User: The target is a MerR family transcriptional regulator from Rhodococcus, possibly one domain of it: MATQLEQSTGAFASISEVAAITGLTQDTLRWYEREGMIPTIARGSDRRRRYSERDVRLIELLVKLRTTGMPTSDMQRFAVLLAGGAETHGRRLSLLLEHRERIRAQQARLDDALAALDTKVDHYRALIAGTDDNRT

The starting binder is this nanobody: QVQLQESGGGLVQAGGSLRLSCAASGSISGINVMGWYRQAPGKLRELVAAILVNGFADYADSVKGRFTISRDNAKNTVYLQMNSLKAEDTAVYYCNAAVTVRGRTSNYWGQGTQVTVSS

Folding the sequences together gives this model.
């Protein structure tokens, strides 16, 4: 969760604090809001953004979804569905299950690539060992 | 604190078109999503189409390509253009507005408008 930021009861995080927690730039956080991937962030009397604990938890999830290849349009669709209440729980689940299958397909492709790479590594190790053995 | 008023429902032949409207009034600042749900007899209410303030629109698979949602932010009104209507589209259509404050979302609903598609 927000392990670096000590969450005091009733406190809000600034945009710079959320950037530090989530690893996003401040510009990326503003872009998420502008594109509707997160709801409009409340502002204090000083007009600065005040991120709630709920806001931070949502952004942390979105970072994981984005870095694992969720398309921007699917992130916007997730935001639409989150706003819809209980009637959209089934569609939220389906969207996340679709992305889970995307992640599993990525894992399978990485496993295949690693196996092919290991074969190539073994091949060149054998060539090197044979080259060293064949010198007179 | 948001009131929603739908209009534009009615009876139409299959293959025909209707346009629904939904005007929002009251405490309308902070509405970030508006959309349309529908409920046919004996079925659960389902999301048909929704639109973010920035114009991103999403649709149920069953209506994609046939229905278009749009919004007029100056009037706080959303429209659902329904083309190529089918008997399966017969339902009560409900307007919805979602307001998110401090990460918590409240949903507001219209009273619904009947759409009936005859063969």
């Amino acid at each position: 969760m927000a392990t670096q930021l000590e969450q005091s009861t009733g406190a809000f995080a600034s945009i710079s604090e959320v950037a530090a927690i989530t690893g996003l730039t401040q510009d990326t956080l503003r872009w998420y809001e502008r594109e509707g991937m997160i709801p409009t962030i409340a502002r204090g009397s000083d007009r600065r953004r005040r991120y709630s604990e709920r806001d931070v938890r949502l952004i942390e999830l979105l970072v994981k979804l984005r870095t694992t290849g969720m398309p921007t349009s699917d992130m916007q669709r997730f935001a639409v569905l989150l706003a819809g209440g209980a009637e959209t729980h089934g569609r939220r689940l389906s969207l996340l299950l679709e992305h889970r299958e995307r992640i599993r397909a990525q894992q399978a492709r990485l496993d295949d690539a690693l196996a092919a790479l290991d074969t190539k590594v073994d091949h060149y190790r054998a060539l090197i060992a044979g080259t060293d053995d064949n010198r007179t | 604190q948001v009131q929603l008023q739908e209009s534009g429902g009615g009876l139409v032949q299959a293959g025909g078109s209707l346009r629904l409207s939904c005007a929002a009034s009251g405490s309308i600042s902070g509405i970030n999503v508006m959309g349309w749900y529908r409920q046919a007899p004996g079925k659960l209410r389902e999301l048909v189409a929704a639109i973010l303030v920035n114009g991103f629109a999403d649709y149920a698979d069953s209506v994609k390509g046939r229905f278009t949602i749009s919004r007029d932010n100056a009037k706080n009104t959303v429209y659902l253009q329904m083309n190529s209507l089918k008997a399966e589209d017969t339902a009560v259509y409900y307007c919805n507005a979602a307001v998110t404050v401090r990460g918590r979302t409240s949903n507001y609903w219209g009273q619904g408008t009947q759409v009936t598609v005859s063969s």

Where do they meet?

Model: The site spans the target's helical stretch from Ser73 to Arg91, the helix end and loop from Arg34 to Ala42, and Arg54. The nanobody uses its framework as well as its CDR loops. Numbering runs sequentially along each chain, not by an antibody scheme. Every structure and effect on binding described here is predicted by computation, not measured.

User: With the starting design as the template, meaning the best design so far, what does Phe56Asn do?

Model: Phe56, in CDR2, rests against the target's Ser73, Gln76 and Arg77. The modelled interface deteriorates sharply, and the mutant cannot be placed reliably. A small polar amide probably cannot replace the ring's broad contact with the helix.

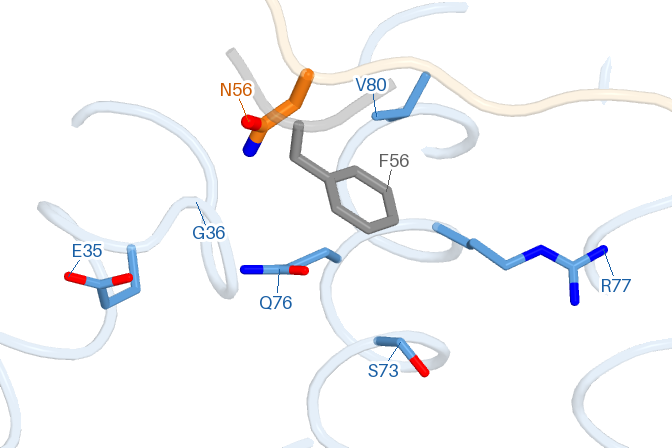
Binder mutation Phe56Asn, with the old side chain gray, the new one orange and target residues, including Ser73, Gln76 and Arg77, blue. The close-ups each come from a single predicted structure, whose polar contacts are dashed; the text counts only contacts that most of the models share.

User: What about Asn32Met, Leu52Thr, Tyr59Val and Thr105Ser together?

Model: Leu52 lies against target Gly36 and Val80, and Thr105 against Ala83, while Asn32 and Tyr59 only graze target Pro39 and Arg91, respectively. The modelled interface deteriorates badly, leaving no dependable arrangement. Lost hydrophobic contact may contribute, but no single mutation can be blamed.

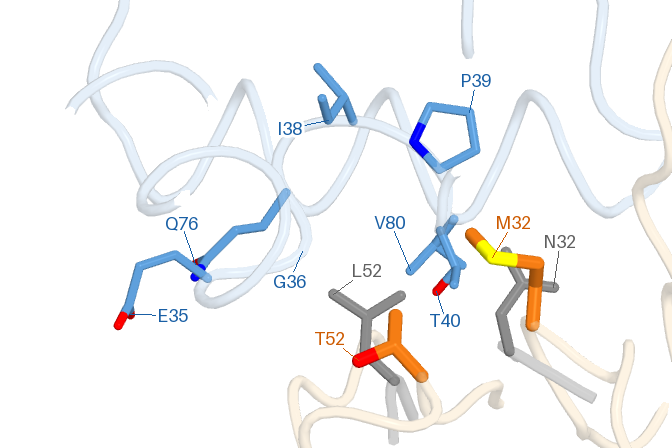
Binder mutations Leu52Thr and Asn32Met, with target Gly36, Pro39 and Val80.

User: And Leu52Phe, Asn54Ala, Phe56Ile and Tyr59Met?

Model: All are in CDR2. Leu52 and Phe56 sit against the target helix, Asn54 hydrogen-bonds to the backbone of target Glu35, and Tyr59 brushes target Arg91. The predicted deterioration is large, and the mutant's position is uncertain. Reshaping the packing while removing a hydrogen-bonding group may be too much for this loop.

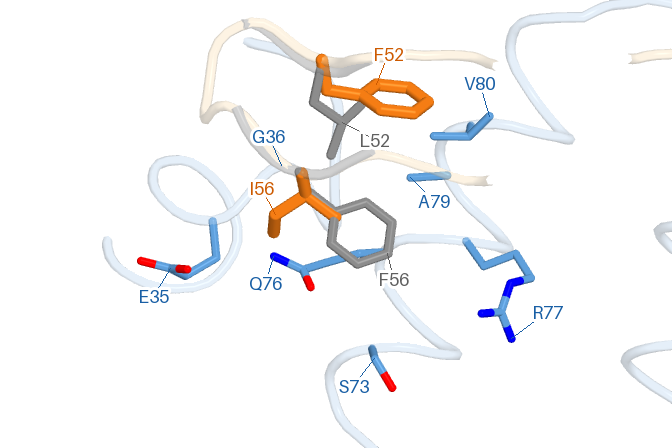
Binder mutations Leu52Phe and Phe56Ile laid onto the template's pose, with target Gln76, Arg77 and Val80.

User: How does a mutant with Asn32Asp, Phe56Leu, Thr100Gln and Asn107Ser fare?

Model: Thr100 contacts target Pro39, which Asn32 skims. Phe56 covers the helix, and Asn107 hydrogen-bonds to the backbone of target Ala83. The modelled interface deteriorates steeply, with no trustworthy placement. Losing the ring or the backbone bond could each matter, but their effects cannot be separated here.

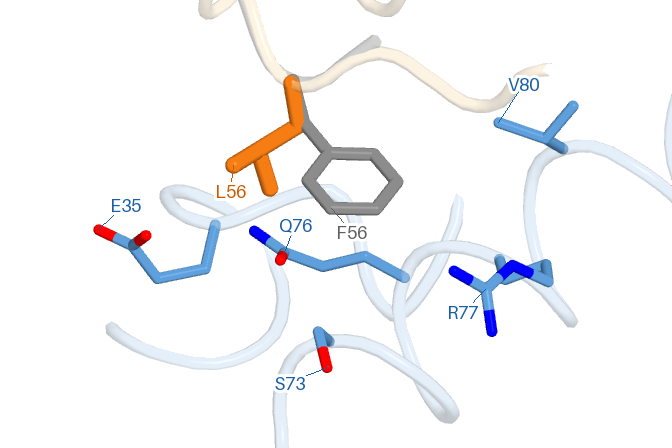
Binder mutation Phe56Leu laid onto the template's pose, with target Ser73, Gln76 and Arg77.

User: What happens with Arg102Ile?

Model: Arg102, in CDR3, touches target Phe12, and its backbone hydrogen-bonds to target Ser52. The modelled interface holds about level, so the template stays. Isoleucine meets target Phe12, Ala42, Arg43 and Arg50, and binder Asn54 gains a bond to the backbone of target Arg34. However, binder Thr100 and Arg104 lose contact with target Pro39 and Arg54, so gains and losses seem to cancel.

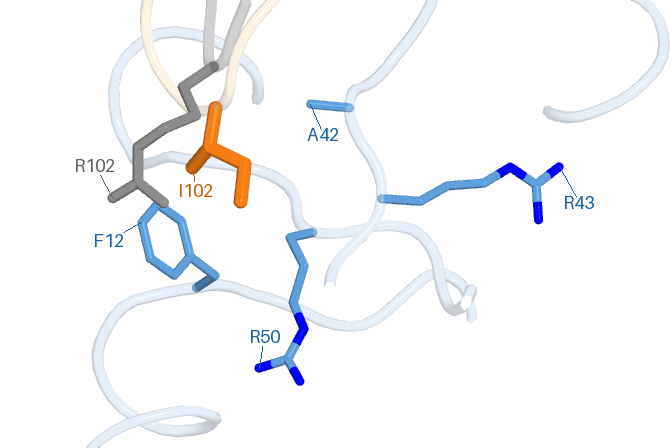
Binder mutation Arg102Ile, with target Phe12, Ala42, Arg43 and Arg50.

User: And Gly103Glu?

Model: This CDR3 glycine lightly brushes target Ser52, Arg54 and Asp55. The modelled interface deteriorates. Glutamate settles against Ser52, but binder Arg102 loses its backbone bond to that serine, and binder Arg104 leaves target Arg54. The loop may need glycine's flexibility to adopt its shape.

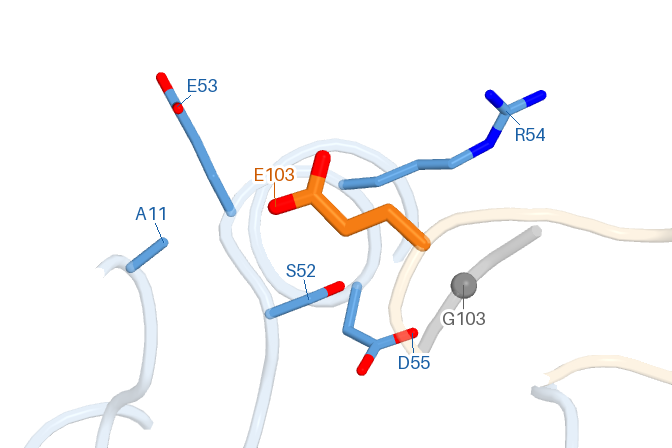
Binder mutation Gly103Glu, with target Ser52, Arg54 and Asp55.

User: What does Val33Lys do?

Model: Val33, in CDR1, sits against target Ala83. With lysine, the modelled interface deteriorates severely and no clear arrangement emerges. A long, charged side chain probably fits poorly in this close, nonpolar contact.

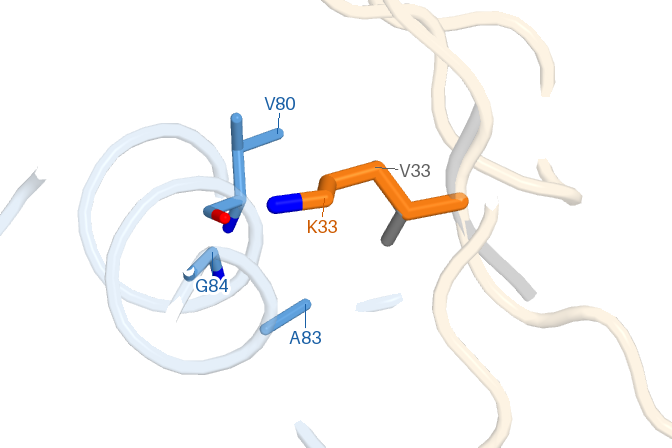
Binder mutation Val33Lys laid onto the template's pose, with target Val80, Ala83 and Gly84.

User: How about Phe56Tyr?

Model: The phenylalanine spans target Ser73, Gln76 and Arg77. Adding a hydroxyl makes the modelled interface deteriorate. Tyrosine keeps Gln76 and reaches target Val80 but gives up Ser73 and Arg77, while binder Asn54 gains a bond to the backbone of target Arg34. The hydroxyl seems to displace the ring, though this costs less than asparagine does.

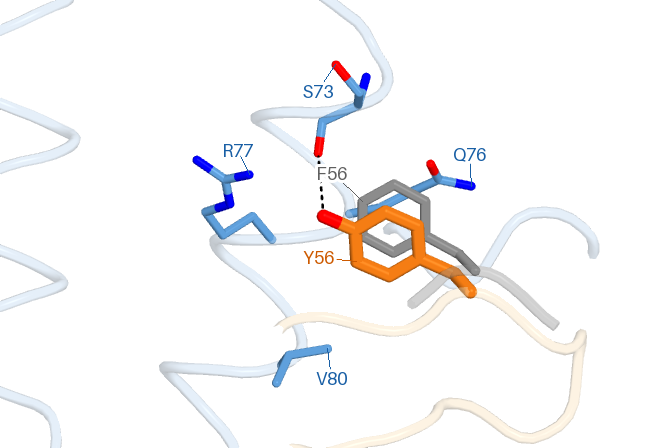
Binder mutation Phe56Tyr, with target Ser73, Gln76, Arg77 and Val80.

User: And Asn107His?

Model: Asn107, in CDR3, hydrogen-bonds to the backbone of target Ala83. The modelled interface deteriorates greatly, and the mutant has no reliable position. Histidine can form hydrogen bonds too, but its bulkier ring probably cannot match the amide's geometry.

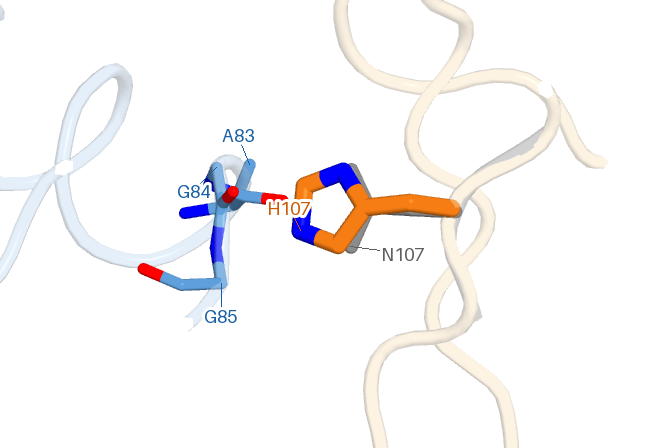
Binder mutation Asn107His laid onto the template's pose, with target Ala83, Gly84 and Gly85.

User: What about Arg104Glu?

Model: Arg104, in CDR3, lies against target Arg54, bringing positive charges together. The modelled interface improves, and this mutant becomes the template. Glutamate keeps the contact and forms a salt bridge with Arg54, so the likely gain is repulsion turned into attraction. Meanwhile, target Arg91 trades its salt bridge with binder Asp58 for a hydrogen bond to the backbone of binder Leu47.

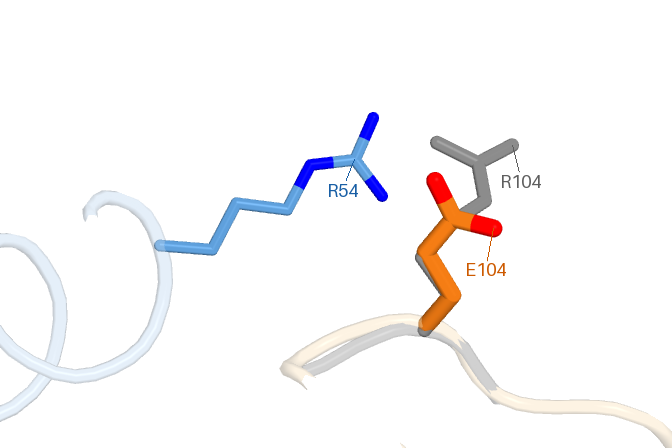
Binder mutation Arg104Glu, with target Arg54.

User: What does Asp58Glu do on that template?

Model: Asp58, in CDR2, rests on target Arg77 and forms a salt bridge with it. The modelled interface deteriorates. Glutamate bridges to both target Arg77 and Arg91, and Arg91 switches its hydrogen bond from the binder backbone at Leu47 to that at Tyr59. These contacts look favorable and do not explain the decline.

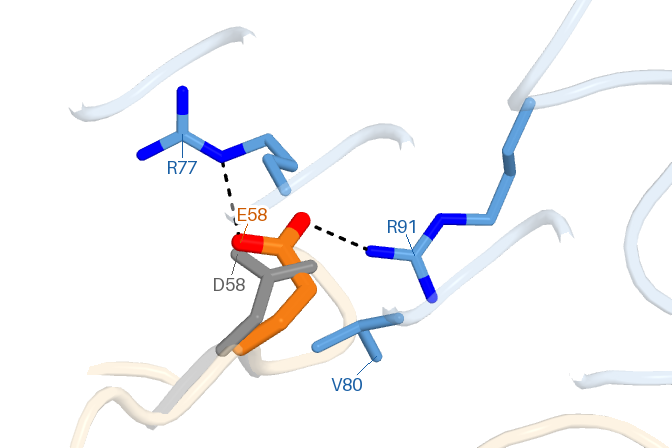
Binder mutation Asp58Glu, with target Arg77, Val80 and Arg91.

User: And Thr105Ser alone?

Model: Thr105, in CDR3, leans on target Ala83. Without its methyl group, the modelled interface deteriorates. Serine hardly reaches Ala83, which may be the cost in this template. Elsewhere, binder Arg45 gains contact with target Glu87, and target Arg91 returns from binder Leu47 to Asp58.

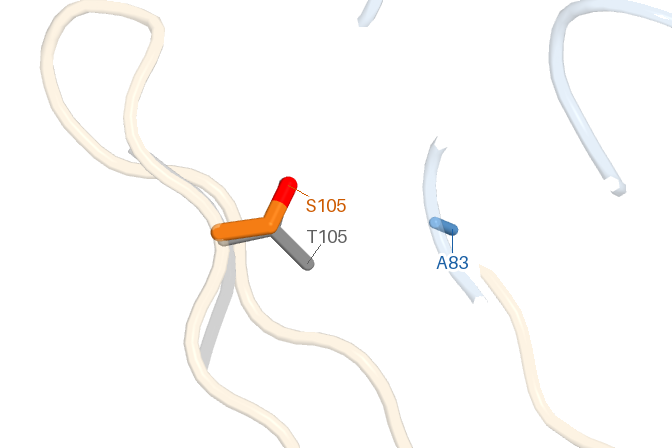
Binder mutation Thr105Ser, with target Ala83.

User: What about Asn32Arg, Val99Ile, Glu104Arg and Ser106Glu together?

Model: Asn32 grazes target Pro39, Glu104 pairs with target Arg54, and Val99 and Ser106 have no consistent partner. The modelled interface deteriorates sharply, with no dependable placement. Restoring Arg104 undoes a favorable mutation and plausibly contributes, but the others may share responsibility.

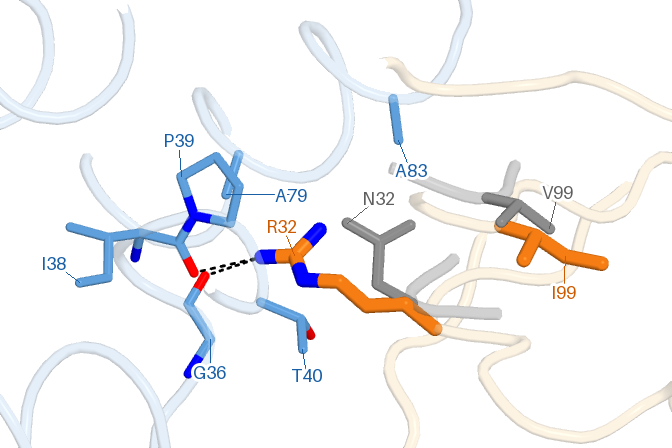
Binder mutations Asn32Arg and Val99Ile, with target Gly36, Pro39, Thr40 and Ala83.

User: How does Val33Ile fare?

Model: Valine contacts target Ala83, and isoleucine is just one carbon larger. The modelled interface deteriorates heavily. Isoleucine touches target Val80 as well as Ala83, and binder Asn32 gains a hydrogen bond to target Thr40. But binder Ala98 comes off Ala83, and binder Arg102 loses its backbone bond to target Ser52. Together with the lysine result, this suggests little room for anything larger than valine.

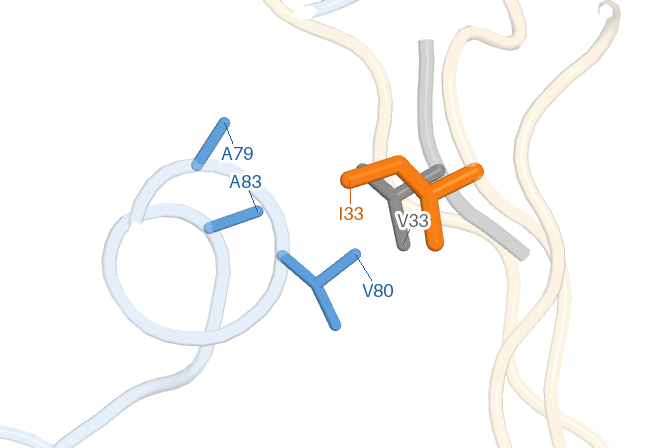
Binder mutation Val33Ile, with target Ala79, Val80 and Ala83.

User: And Asp58Ser?

Model: Asp58 supplies the negative charge facing target Arg77. A large deterioration follows in the model, and the mutant's position is unresolved. Serine cannot make the salt bridge. Since glutamate also falls short, both charge and length probably matter.

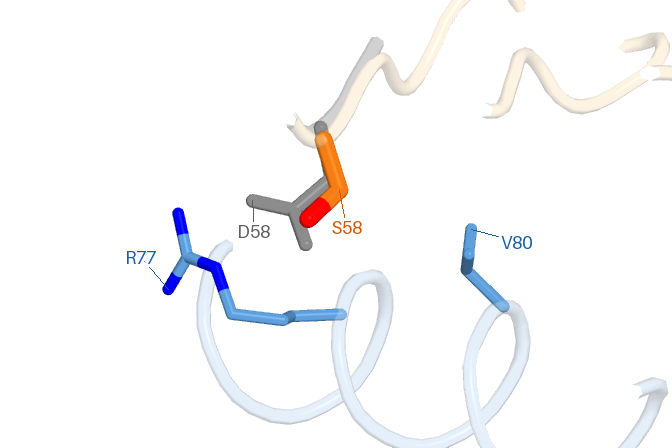
Binder mutation Asp58Ser laid onto the template's pose, with target Arg77 and Val80.

User: What happens with Leu52Tyr?

Model: In this template, Leu52 nestles among target Gly36, Gln76 and Val80. The modelled interface deteriorates drastically, leaving no credible arrangement. A rigid ring with a polar tip is probably too bulky for the space between the target's loop and helix.

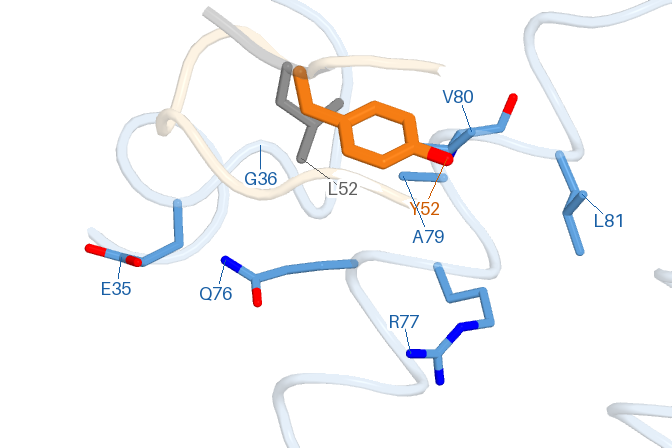
Binder mutation Leu52Tyr laid onto the template's pose, with target Gly36, Gln76 and Val80.

User: And Ala50Gly?

Model: Ala50, in CDR2, only skims target Val80. The modelled interface improves, and Gly50 joins Glu104 in the template. Glycine also makes little contact, but target Arg91 gains a salt bridge with binder Asp58 and a hydrogen bond to the backbone of binder Tyr59. The benefit seems indirect, perhaps because removing the methyl lets nearby residues settle.

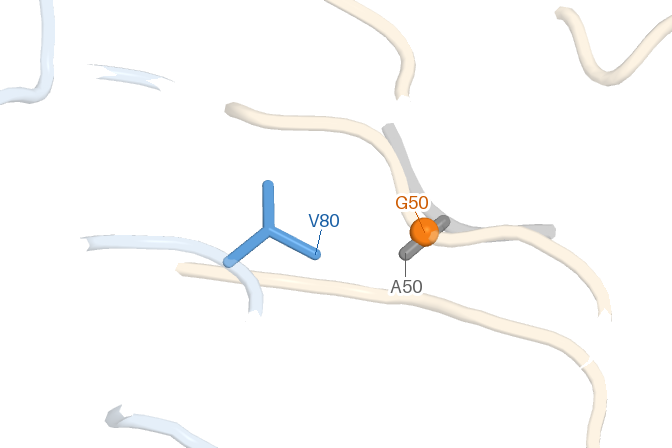
Binder mutation Ala50Gly, with target Val80.

User: What about Ser29Asn, Thr100Ser, Thr105Ser and Ser106Glu together?

Model: Thr100 rests on target Pro39 and Thr105 on target Ala83, while Ser29 and Ser106 make no lasting contact. The modelled interface improves, and all four mutations enter the template.

Ser100 lies against target Thr40 and hydrogen-bonds to its backbone. Ser105 moves onto target Pro39, and its own backbone bonds to target Arg54. Asn29 brushes the target loop from Thr40 to Ala42, and Glu106 has no steady partner. Binder Asn32 now bonds to the backbone of target Gly36 and Ile38. In exchange, binder Leu47 and Leu52 leave target Thr88 and Gly36, respectively, and binder Tyr59 loses its bond to target Arg91.

CDR1 and CDR3 seem to reseat along the target loop, though no single mutation can take the credit. Thr105Ser is unfavorable alone in an earlier template, so its effect may depend on its neighbors or be outweighed here.

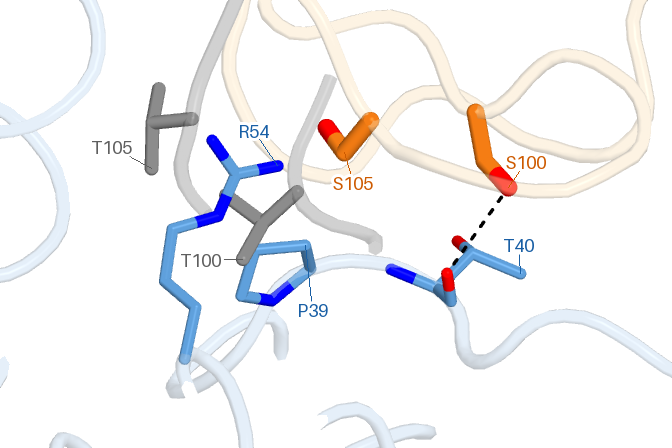
Binder mutations Thr105Ser and Thr100Ser, with the old binder laid onto the new pose beside target Pro39, Thr40 and Arg54.

User: Which design is best overall?

Model: The one carrying Ser29Asn, Ala50Gly, Thr100Ser, Arg104Glu, Thr105Ser and Ser106Glu: QVQLQESGGGLVQAGGSLRLSCAASGSINGINVMGWYRQAPGKLRELVAGILVNGFADYADSVKGRFTISRDNAKNTVYLQMNSLKAEDTAVYYCNAAVSVRGESENYWGQGTQVTVSS

Its modelled interface improves greatly on the starting one and is predicted with confidence.

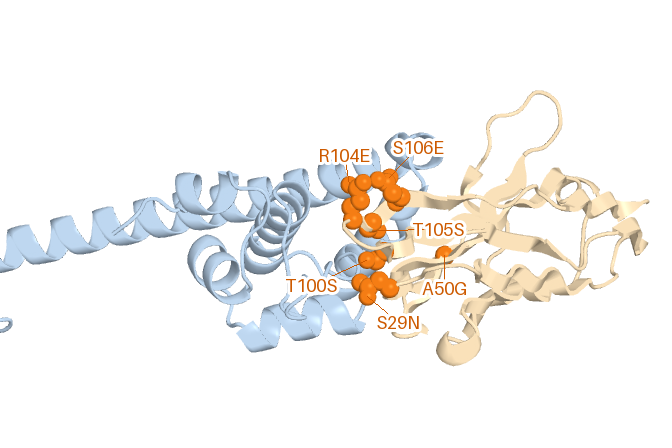
The whole final complex, with the target pale blue, the binder pale orange and side chains that differ from the start as orange spheres.

User: What does this target want from a binder?

Model: The predictions favor closely sized nonpolar side chains along the target helix: Phe56 over Ser73, Gln76 and Arg77, Leu52 beside Val80, and Val33 and Ala98 against Ala83.

They also favor compact polar side chains that reach the target's backbone. Binder Asn32 bonds to Gly36 and Ile38, Asn54 to Glu35, Ser100 to Thr40, and Asn96 and Asn107 to Ala83. Framework Tyr37, Arg45 and Trp109 cover the patch around target Gly84 and Glu87, though no mutant tests them.

For charge, the models prefer binder Asp58 facing target Arg77 and Arg91, and glutamate over arginine at binder position 104. That glutamate's salt bridge is not among the final design's steady contacts, so avoiding repulsion with target Arg54 may be what counts. Glycine is preferred over the alternatives tried at binder positions 50 and 103.

The predictions argue against enlarging binder residues 33, 52 or 107, removing or hydroxylating the ring at 56, and changing the charge or length at 58, even when the replacement seems to offer extra contacts.